Researcher: The target is the CRISPR-associated endonuclease Cas1 from Helicobacter ganmani, possibly a single domain of it: MFDAAFRTLFLSTPARLSLEDKHLCIVQKDKESVKIPLVDILCVMLESHQITLTNALLNAFAQYKIILFACDESHLPSGLFMPFLGQFRGFKQ

The starting nanobody is: QVQLVETGGGLVQAGGSLRLSCAASGNIDGIVAMGWYRQAPGKQRELVAAIFPGDVKRYADSVQGRFTISRDNAKNAVYLQMNSLTPEDTAVYFCNAVKIIDNHIFSDYHYWGQGTQVTVSS

Folding the sequences together gives this model.
Amino acid sequence: MFDAAFRTLFLSTPARLSLEDKHLCIVQKDKESVKIPLVDILCVMLESHQITLTNALLNAFAQYKIILFACDESHLPSGLFMPFLGQFRGFKQ
Amino acid sequence: QVQLVETGGGLVQAGGSLRLSCAASGNIDGIVAMGWYRQAPGKQRELVAAIFPGDVKRYADSVQGRFTISRDNAKNAVYLQMNSLTPEDTAVYFCNAVKIIDNHIFSDYHYWGQGTQVTVSS
Repeated sequence: MFDAAFRTLFLSTPARLSLEDKHLCIVQKDKESVKIPLVDILCVMLESHQITLTNALLNAFAQYKIILFACDESHLPSGLFMPFLGQFRGFKQ
Repeated sequence: QVQLVETGGGLVQAGGSLRLSCAASGNIDGIVAMGWYRQAPGKQRELVAAIFPGDVKRYADSVQGRFTISRDNAKNAVYLQMNSLTPEDTAVYFCNAVKIIDNHIFSDYHYWGQGTQVTVSS
């Protein structure tokens, strides 16, 4: 199977997230880094409160239409990042 | 142990509409997302639409504005309203459901329906 935009990533442990050459780079304590092509990612859920990410990564998520959820202390979705739809780009042009 | 059953496929003329339905049954607790993928002959399976908590939705560029995904939580069902169909929409459409099965990065487990054929004639 080779589907575009099929991965839902559930990040339940501390991690640093960054952009590396059109990949999501995930660094966790005492583990090898993991790189996932952005084209494969449908959605990311940040269940752990000890996750950091870069602004470059957020802008890439917007470009690739990746939906990002933040979770509260009860581990339920409490916040959302998603790309602007065409209305904003039309305003700038 | 999730079963997904698609209905609503068929043959339709270009410009027409179809509504696909997908009912989930079995051990449905813990489904975090549902959606539709499609596969045309000789092509890779591709995302069509997905629905997430809070009715947050994502569409493929090729269907944005023409297709609408919706959900009935009481029935554990998702629907795909497909309008302004073109021959390029011809494919087998698969319902998908996602569970998170452990605490690892690659913990998304996918359940798939059998697929329903949609054929759009010119």

Modeller: All structures and binding outcomes here are predicted from models of the complex, not measured.

Researcher: Numbering each chain sequentially, what do the binder's CDR3 substitutions p.His104Ser and p.Ser107Gly do?

Modeller: This variant comes out ahead of the start in the prediction and becomes the running best. Position 104 only grazes target Phe10 before and after, while Gly107 gives up a similarly faint touch. Binder Asn103 also loses its backbone hydrogen bond to target Ser12, so the contacts don't explain the gain.

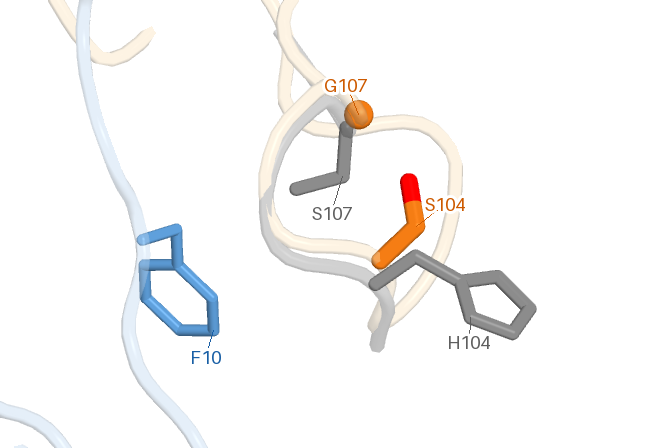
Binder p.His104Ser and p.Ser107Gly near target Phe10, with old side chains gray, new ones orange and target residues blue. These views use one predicted model apiece and draw its polar contacts as dashes; the text goes by what most predictions agree on, which may be fewer bonds.

Researcher: What about p.Val32Thr in CDR1 with p.Ile100Ala in CDR3?

Modeller: The predicted effect is neutral, so neither is kept. Thr32 retains valine's contact with target Met45 and adds Phe10, while Ala100 still meets Phe10 as isoleucine does. Contacts elsewhere are both gained and lost, and may cancel out.

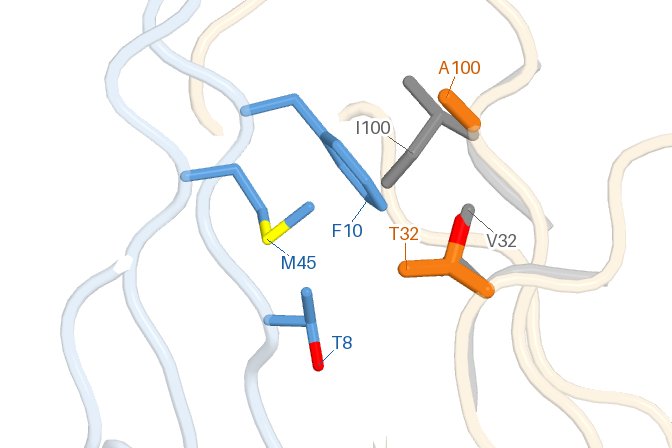
Binder p.Val32Thr and p.Ile100Ala with target Thr8, Phe10 and Met45.

Researcher: And p.Pro53Phe in CDR2, with p.Val98Pro and p.Ile100Arg in CDR3?

Modeller: Together they are predicted to strengthen binding, and all are carried into the running best. Phe53 offers an aromatic ring to proline's partners, target Phe69 and Pro77. Pro98 rests against target Thr8 and Phe10, where valine only brushes Thr8. Arg100 keeps the Phe10 contact and adds a salt bridge to target Glu47, suiting a spot where a hydrophobic ring lies near an acid. The binder also repositions, bringing its Phe52 against target Phe88. No substitution can be credited alone.

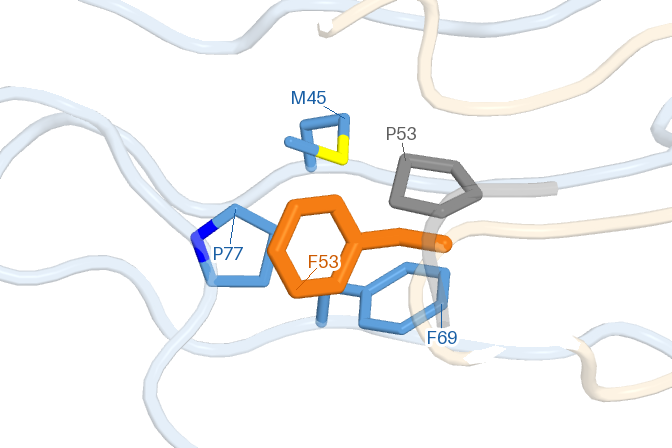
Binder p.Pro53Phe with target Met45, Phe69 and Pro77.

Researcher: What happens with p.Pro98Val, p.Asp102Glu and p.Gly107Ser, all in CDR3?

Modeller: The variant falls behind the running best in the prediction. Val98 loses proline's packing on target Phe10 and hardly reaches Thr8. Neither acid at 102 makes a lasting contact, and position 107 trades a faint touch on target Arg7 for one on Phe10. The binding geometry changes, suggesting that proline helps seat the loop.

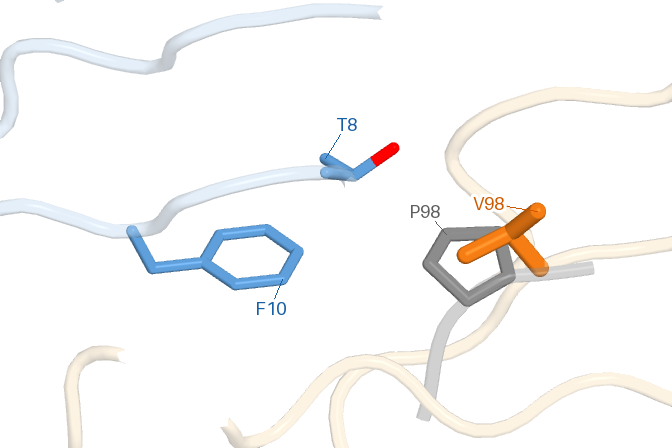
Binder p.Pro98Val with target Thr8 and Phe10.

Researcher: How do p.Gly54Asp and p.Arg58Asp in CDR2 fare with p.Pro98Leu?

Modeller: The predicted effect is strongly negative. In the running best, Gly54 has no stable contact, Pro98 packs against the target's strand, and Arg58 hydrogen-bonds to target Gln87 and the Lys65 backbone while lying against Phe88. Aspartate lacks that reach and cannot donate those bonds. The variant has no reliable modelled placement, however, so its new contacts are unknown.

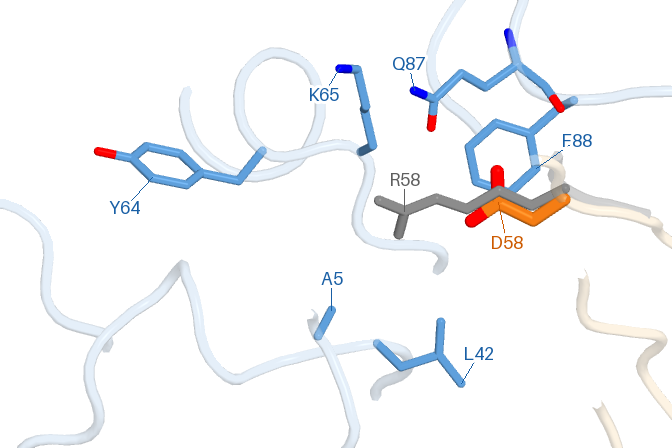
Binder p.Arg58Asp, with the variant overlaid on the earlier pose, near target Ala5, Leu42, Tyr64, Lys65, Gln87 and Phe88.

Researcher: What of p.Phe53Leu, with p.Ile105Asp and p.His110Tyr in CDR3?

Modeller: They are predicted to weaken binding. Leu53 still meets target Phe69 and Pro77, and Tyr110 extends histidine's Phe6 contact with hydrogen bonds to the nearby target backbone. Asp105, though, loses isoleucine's hold on target Ile26. A charge suits that hydrophobic partner poorly, which may outweigh the new bonds.

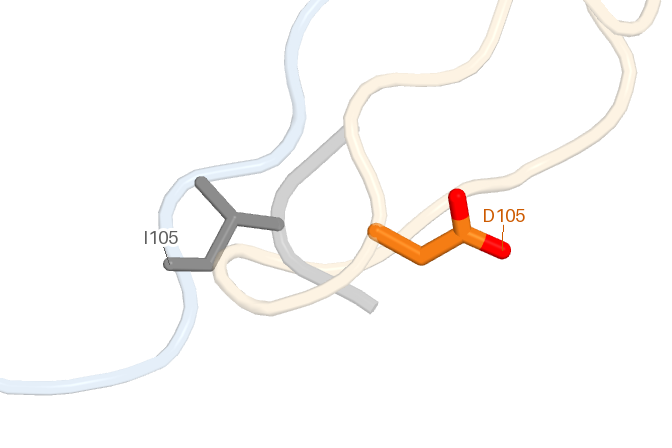
Binder p.Ile105Asp, with the old binder overlaid on the new pose and no target residue near enough to draw.

Researcher: Suppose we take p.Phe52Leu in CDR2 and p.Asp108Glu in CDR3?

Modeller: That pair comes out behind in the prediction. Leu52 keeps target Leu42, Cys43, Ile67 and Phe69 but loses Phe88, while position 108 stays marginal near target Arg7. Binder Lys57 and Arg58 also lose hydrogen bonds to target Arg89 and Gln87, respectively. The larger ring may be needed to span this hydrophobic patch.

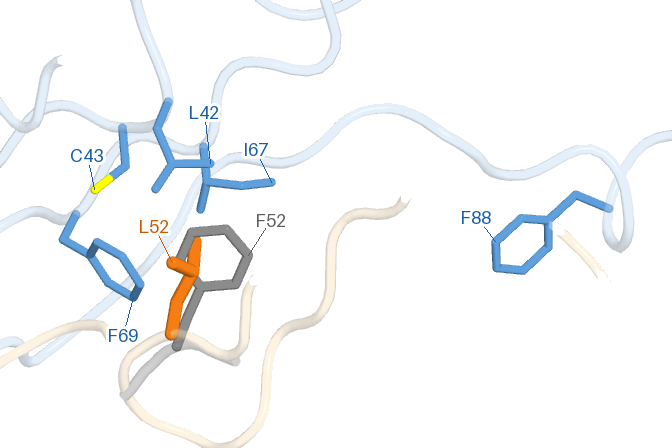
Binder p.Phe52Leu with target Leu42, Cys43, Ile67, Phe69 and Phe88.

Researcher: And p.Phe53Trp with p.Asp55Gln, both in CDR2?

Modeller: Predicted binding weakens sharply. Trp53 adds target Met45 to Phe69 and Pro77, while Gln55 loses aspartate's light touch on target Arg89 and Gly90. Binder Phe52 and Lys57 part from target Phe88 and Arg89. The bulkier ring may displace CDR2, though the lost negative charge could matter too.

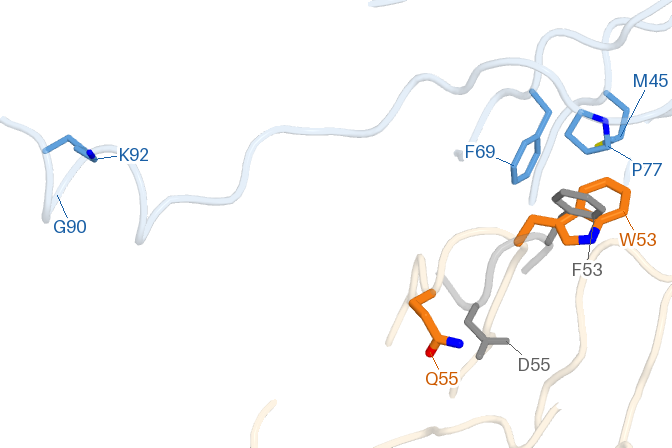
Binder p.Phe53Trp and p.Asp55Gln with target Met45, Phe69, Pro77, Gly90 and Lys92.

Researcher: What does p.Tyr59Arg in CDR2 do alongside p.Arg100Trp?

Modeller: The predicted effect is negative. Tyr59 packs against target Arg89 and shares a backbone hydrogen bond with Gln87, whereas Arg59 merely skims target Lys65. Trp100 contacts target Leu9, Phe10 and Met45 and bonds to the Thr8 backbone, but forfeits the Glu47 salt bridge. The binder moves, and the added packing apparently fails to repay these losses.

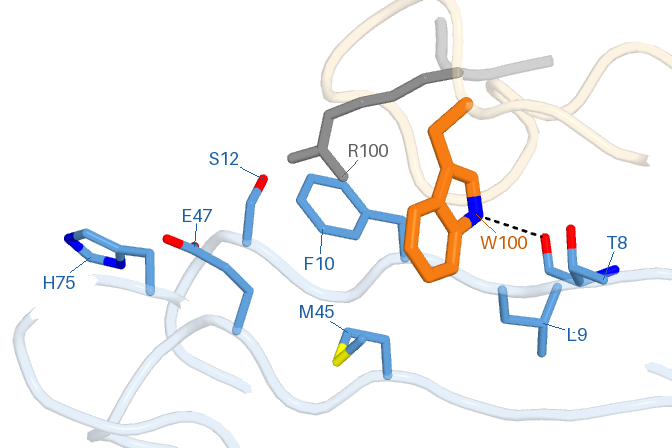
Binder p.Arg100Trp with target Thr8, Leu9, Phe10, Ser12, Met45, Glu47 and His75.

Researcher: How about p.Asp55Met, p.Arg58Thr and p.His110Met?

Modeller: This variant lands far behind in the prediction. Met110 preserves the contact with target Phe6, but Met55 finds no steady partner. Thr58 only brushes target Ile67, abandoning arginine's contacts with Lys65, Gln87 and Phe88, and the pose changes. As with aspartate, a short side chain at 58 seems unable to link these target loops.

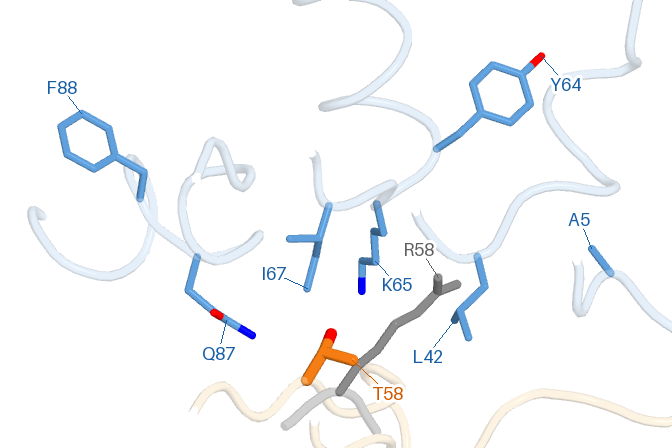
Binder p.Arg58Thr with target Ala5, Leu42, Tyr64, Lys65, Ile67, Gln87 and Phe88.

Researcher: What if p.Tyr59Arg is paired with p.Gly107Trp?

Modeller: The combination is predicted to weaken binding. Trp107 turns glycine's faint touch on target Arg7 into packing and a backbone hydrogen bond. Arg59 again loses target Gln87 and Arg89, perhaps because a positive charge is unwelcome beside Arg89. That shared loss points toward position 59, without isolating it.

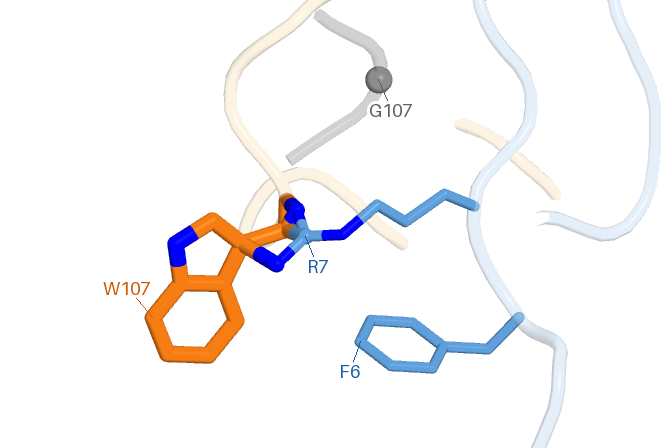
Binder p.Gly107Trp, with the old binder overlaid on the new pose, near target Phe6 and Arg7.

Researcher: What comes of p.Val32Pro, p.Pro98Tyr and p.Arg100Gln?

Modeller: Their predicted effect is heavily negative. Val32 touches target Phe10, Met45 and Phe69, but Pro32 keeps only Phe10. Tyr98 leaves Phe10 and reaches target Phe6 and Leu42, while neutral Gln100 keeps Phe10 without the Glu47 salt bridge. The binder settles differently, probably because its fit around target Phe10 is disturbed.

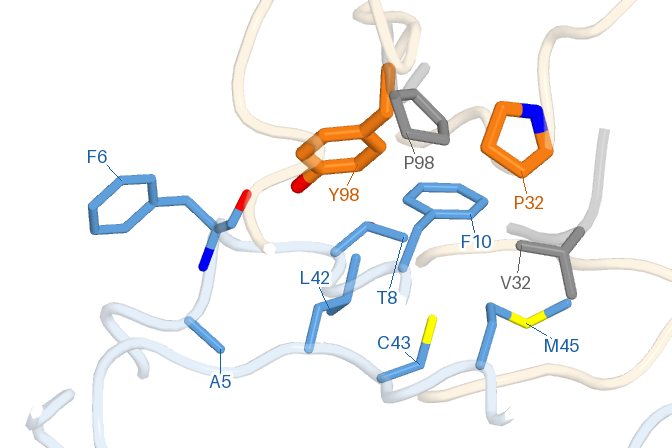
Binder p.Pro98Tyr and p.Val32Pro with target Ala5, Phe6, Thr8, Phe10, Leu42, Cys43 and Met45.

Researcher: And p.Lys57Asp in CDR2 with p.Gly107Arg?

Modeller: The prediction puts it behind the running best. Asp57 keeps lysine's backbone hydrogen bond to target Arg89 and adds a salt bridge to it. Arg107 only grazes target Thr8, in place of Arg7, and binder Phe106 and His110 lose target Val34 and Phe6. Replacing flexible glycine may unsettle CDR3, masking any benefit from Asp57.

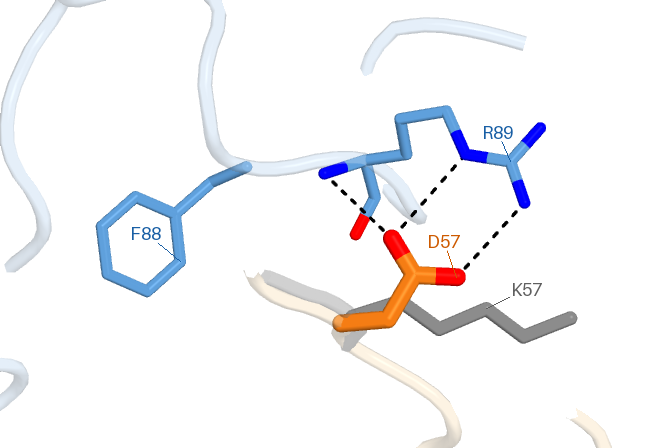
Binder p.Lys57Asp with target Phe88 and Arg89.

Researcher: What about p.Val32Leu, with p.Val56Leu in CDR2 and p.Phe106Lys in CDR3?

Modeller: They are predicted to weaken binding greatly. Leu32 keeps target Met45 but exchanges Phe10 and Phe69 for Pro77. Leu56 keeps target Ile67 but swaps Phe91 for Met82. Lys106 scarcely reaches target Val34, against which phenylalanine packs. The longer leucines may fit poorly, and lysine is a weak substitute for a hydrophobic ring.

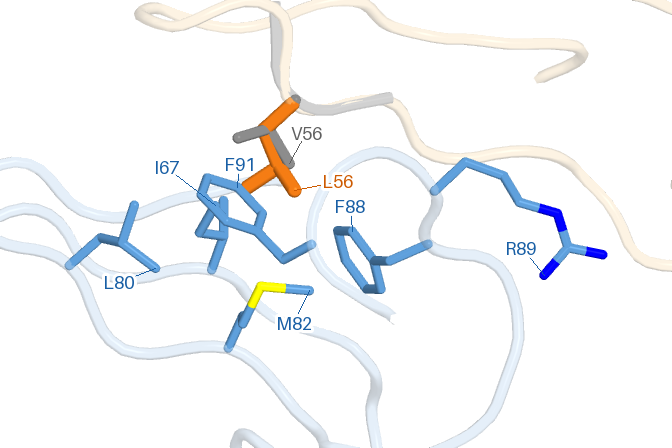
Binder p.Val56Leu with target Ile67, Leu80, Met82, Phe88, Arg89 and Phe91.

Researcher: How does p.Val32Pro fare with p.Asn96Glu and p.Arg100Gly in CDR3?

Modeller: It comes out far behind in the prediction. Here Pro32 keeps valine's partners and adds target Thr8, so lost packing at 32 is not the explanation. Glu96 drops asparagine's slight contact with target Phe6. Gly100 loses the Glu47 salt bridge and most contact with target Phe10, plausibly contributing to the altered pose.

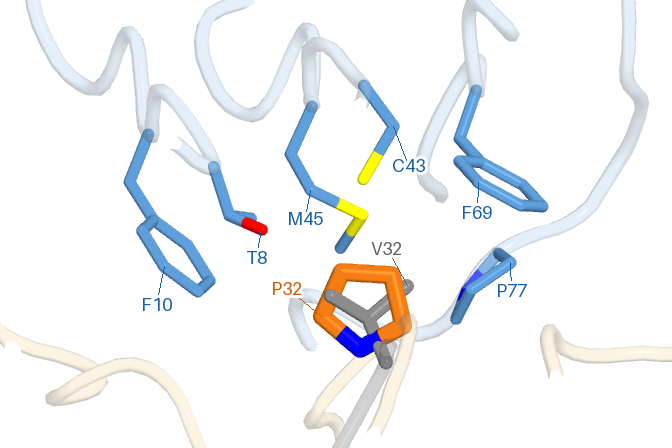
Binder p.Val32Pro with target Thr8, Phe10, Cys43, Met45, Phe69 and Pro77.

Researcher: And p.Tyr59Pro, p.Asn96Lys and p.Pro98Leu?

Modeller: The predicted effect is large and negative. Lys96 turns a faint touch on target Phe6 into a hydrogen bond to its backbone. However, Pro59, which has no backbone NH, loses target Gln87 and Arg89, and Leu98 only skims target Phe6 and Thr8, leaving Phe10. The binder shifts, consistent with two anchors loosening at once.

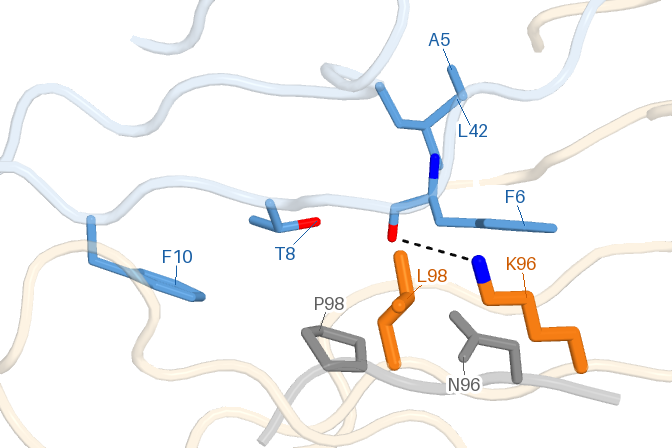
Binder p.Pro98Leu and p.Asn96Lys with target Ala5, Phe6, Thr8, Phe10 and Leu42.

Researcher: Which design is best overall?

Modeller: The one combining p.Pro53Phe, p.Val98Pro, p.Ile100Arg, p.His104Ser and p.Ser107Gly. It comes out far ahead of the start in the prediction, with moderate confidence in its interface: QVQLVETGGGLVQAGGSLRLSCAASGNIDGIVAMGWYRQAPGKQRELVAAIFFGDVKRYADSVQGRFTISRDNAKNAVYLQMNSLTPEDTAVYFCNAPKRIDNSIFGDYHYWGQGTQVTVSS

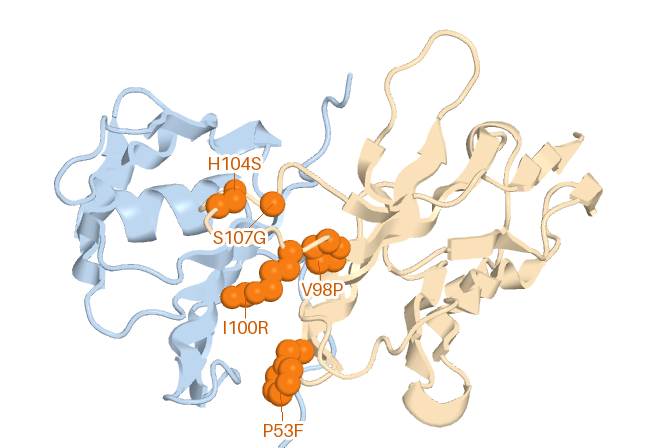
The final complex, with the target pale blue, the binder pale orange and side chains differing from the start as orange spheres.

Researcher: What does this target want from a binder?

Modeller: Substitutions come in groups, so individual preferences are inferred. The predictions favor hydrophobic cover for the target's strands: phenylalanines at binder 52 and 53 around target Phe69, and compact side chains like valine at 32 and 56. Near target Phe10 they favor proline at 98 and arginine at 100, which also reaches Glu47.

For the target's Gln87 to Arg89 loop, they favor a long hydrogen-bond donor, Arg58, beside aromatic Tyr59, with position 57 bonding through its backbone. Binder Tyr37 holds target Ala5 and Phe6 and is never varied. In CDR3, hydrophobic Ile105 and Phe106 and flexible Gly107 are preferred.

The predictions disfavor shortening binder 58, replacing Pro98 or Tyr59, enlarging Phe53, and putting charges at 105 or 106. Extra local contacts repeatedly fail to compensate when the binder's hold on the target loop around Phe88 slips.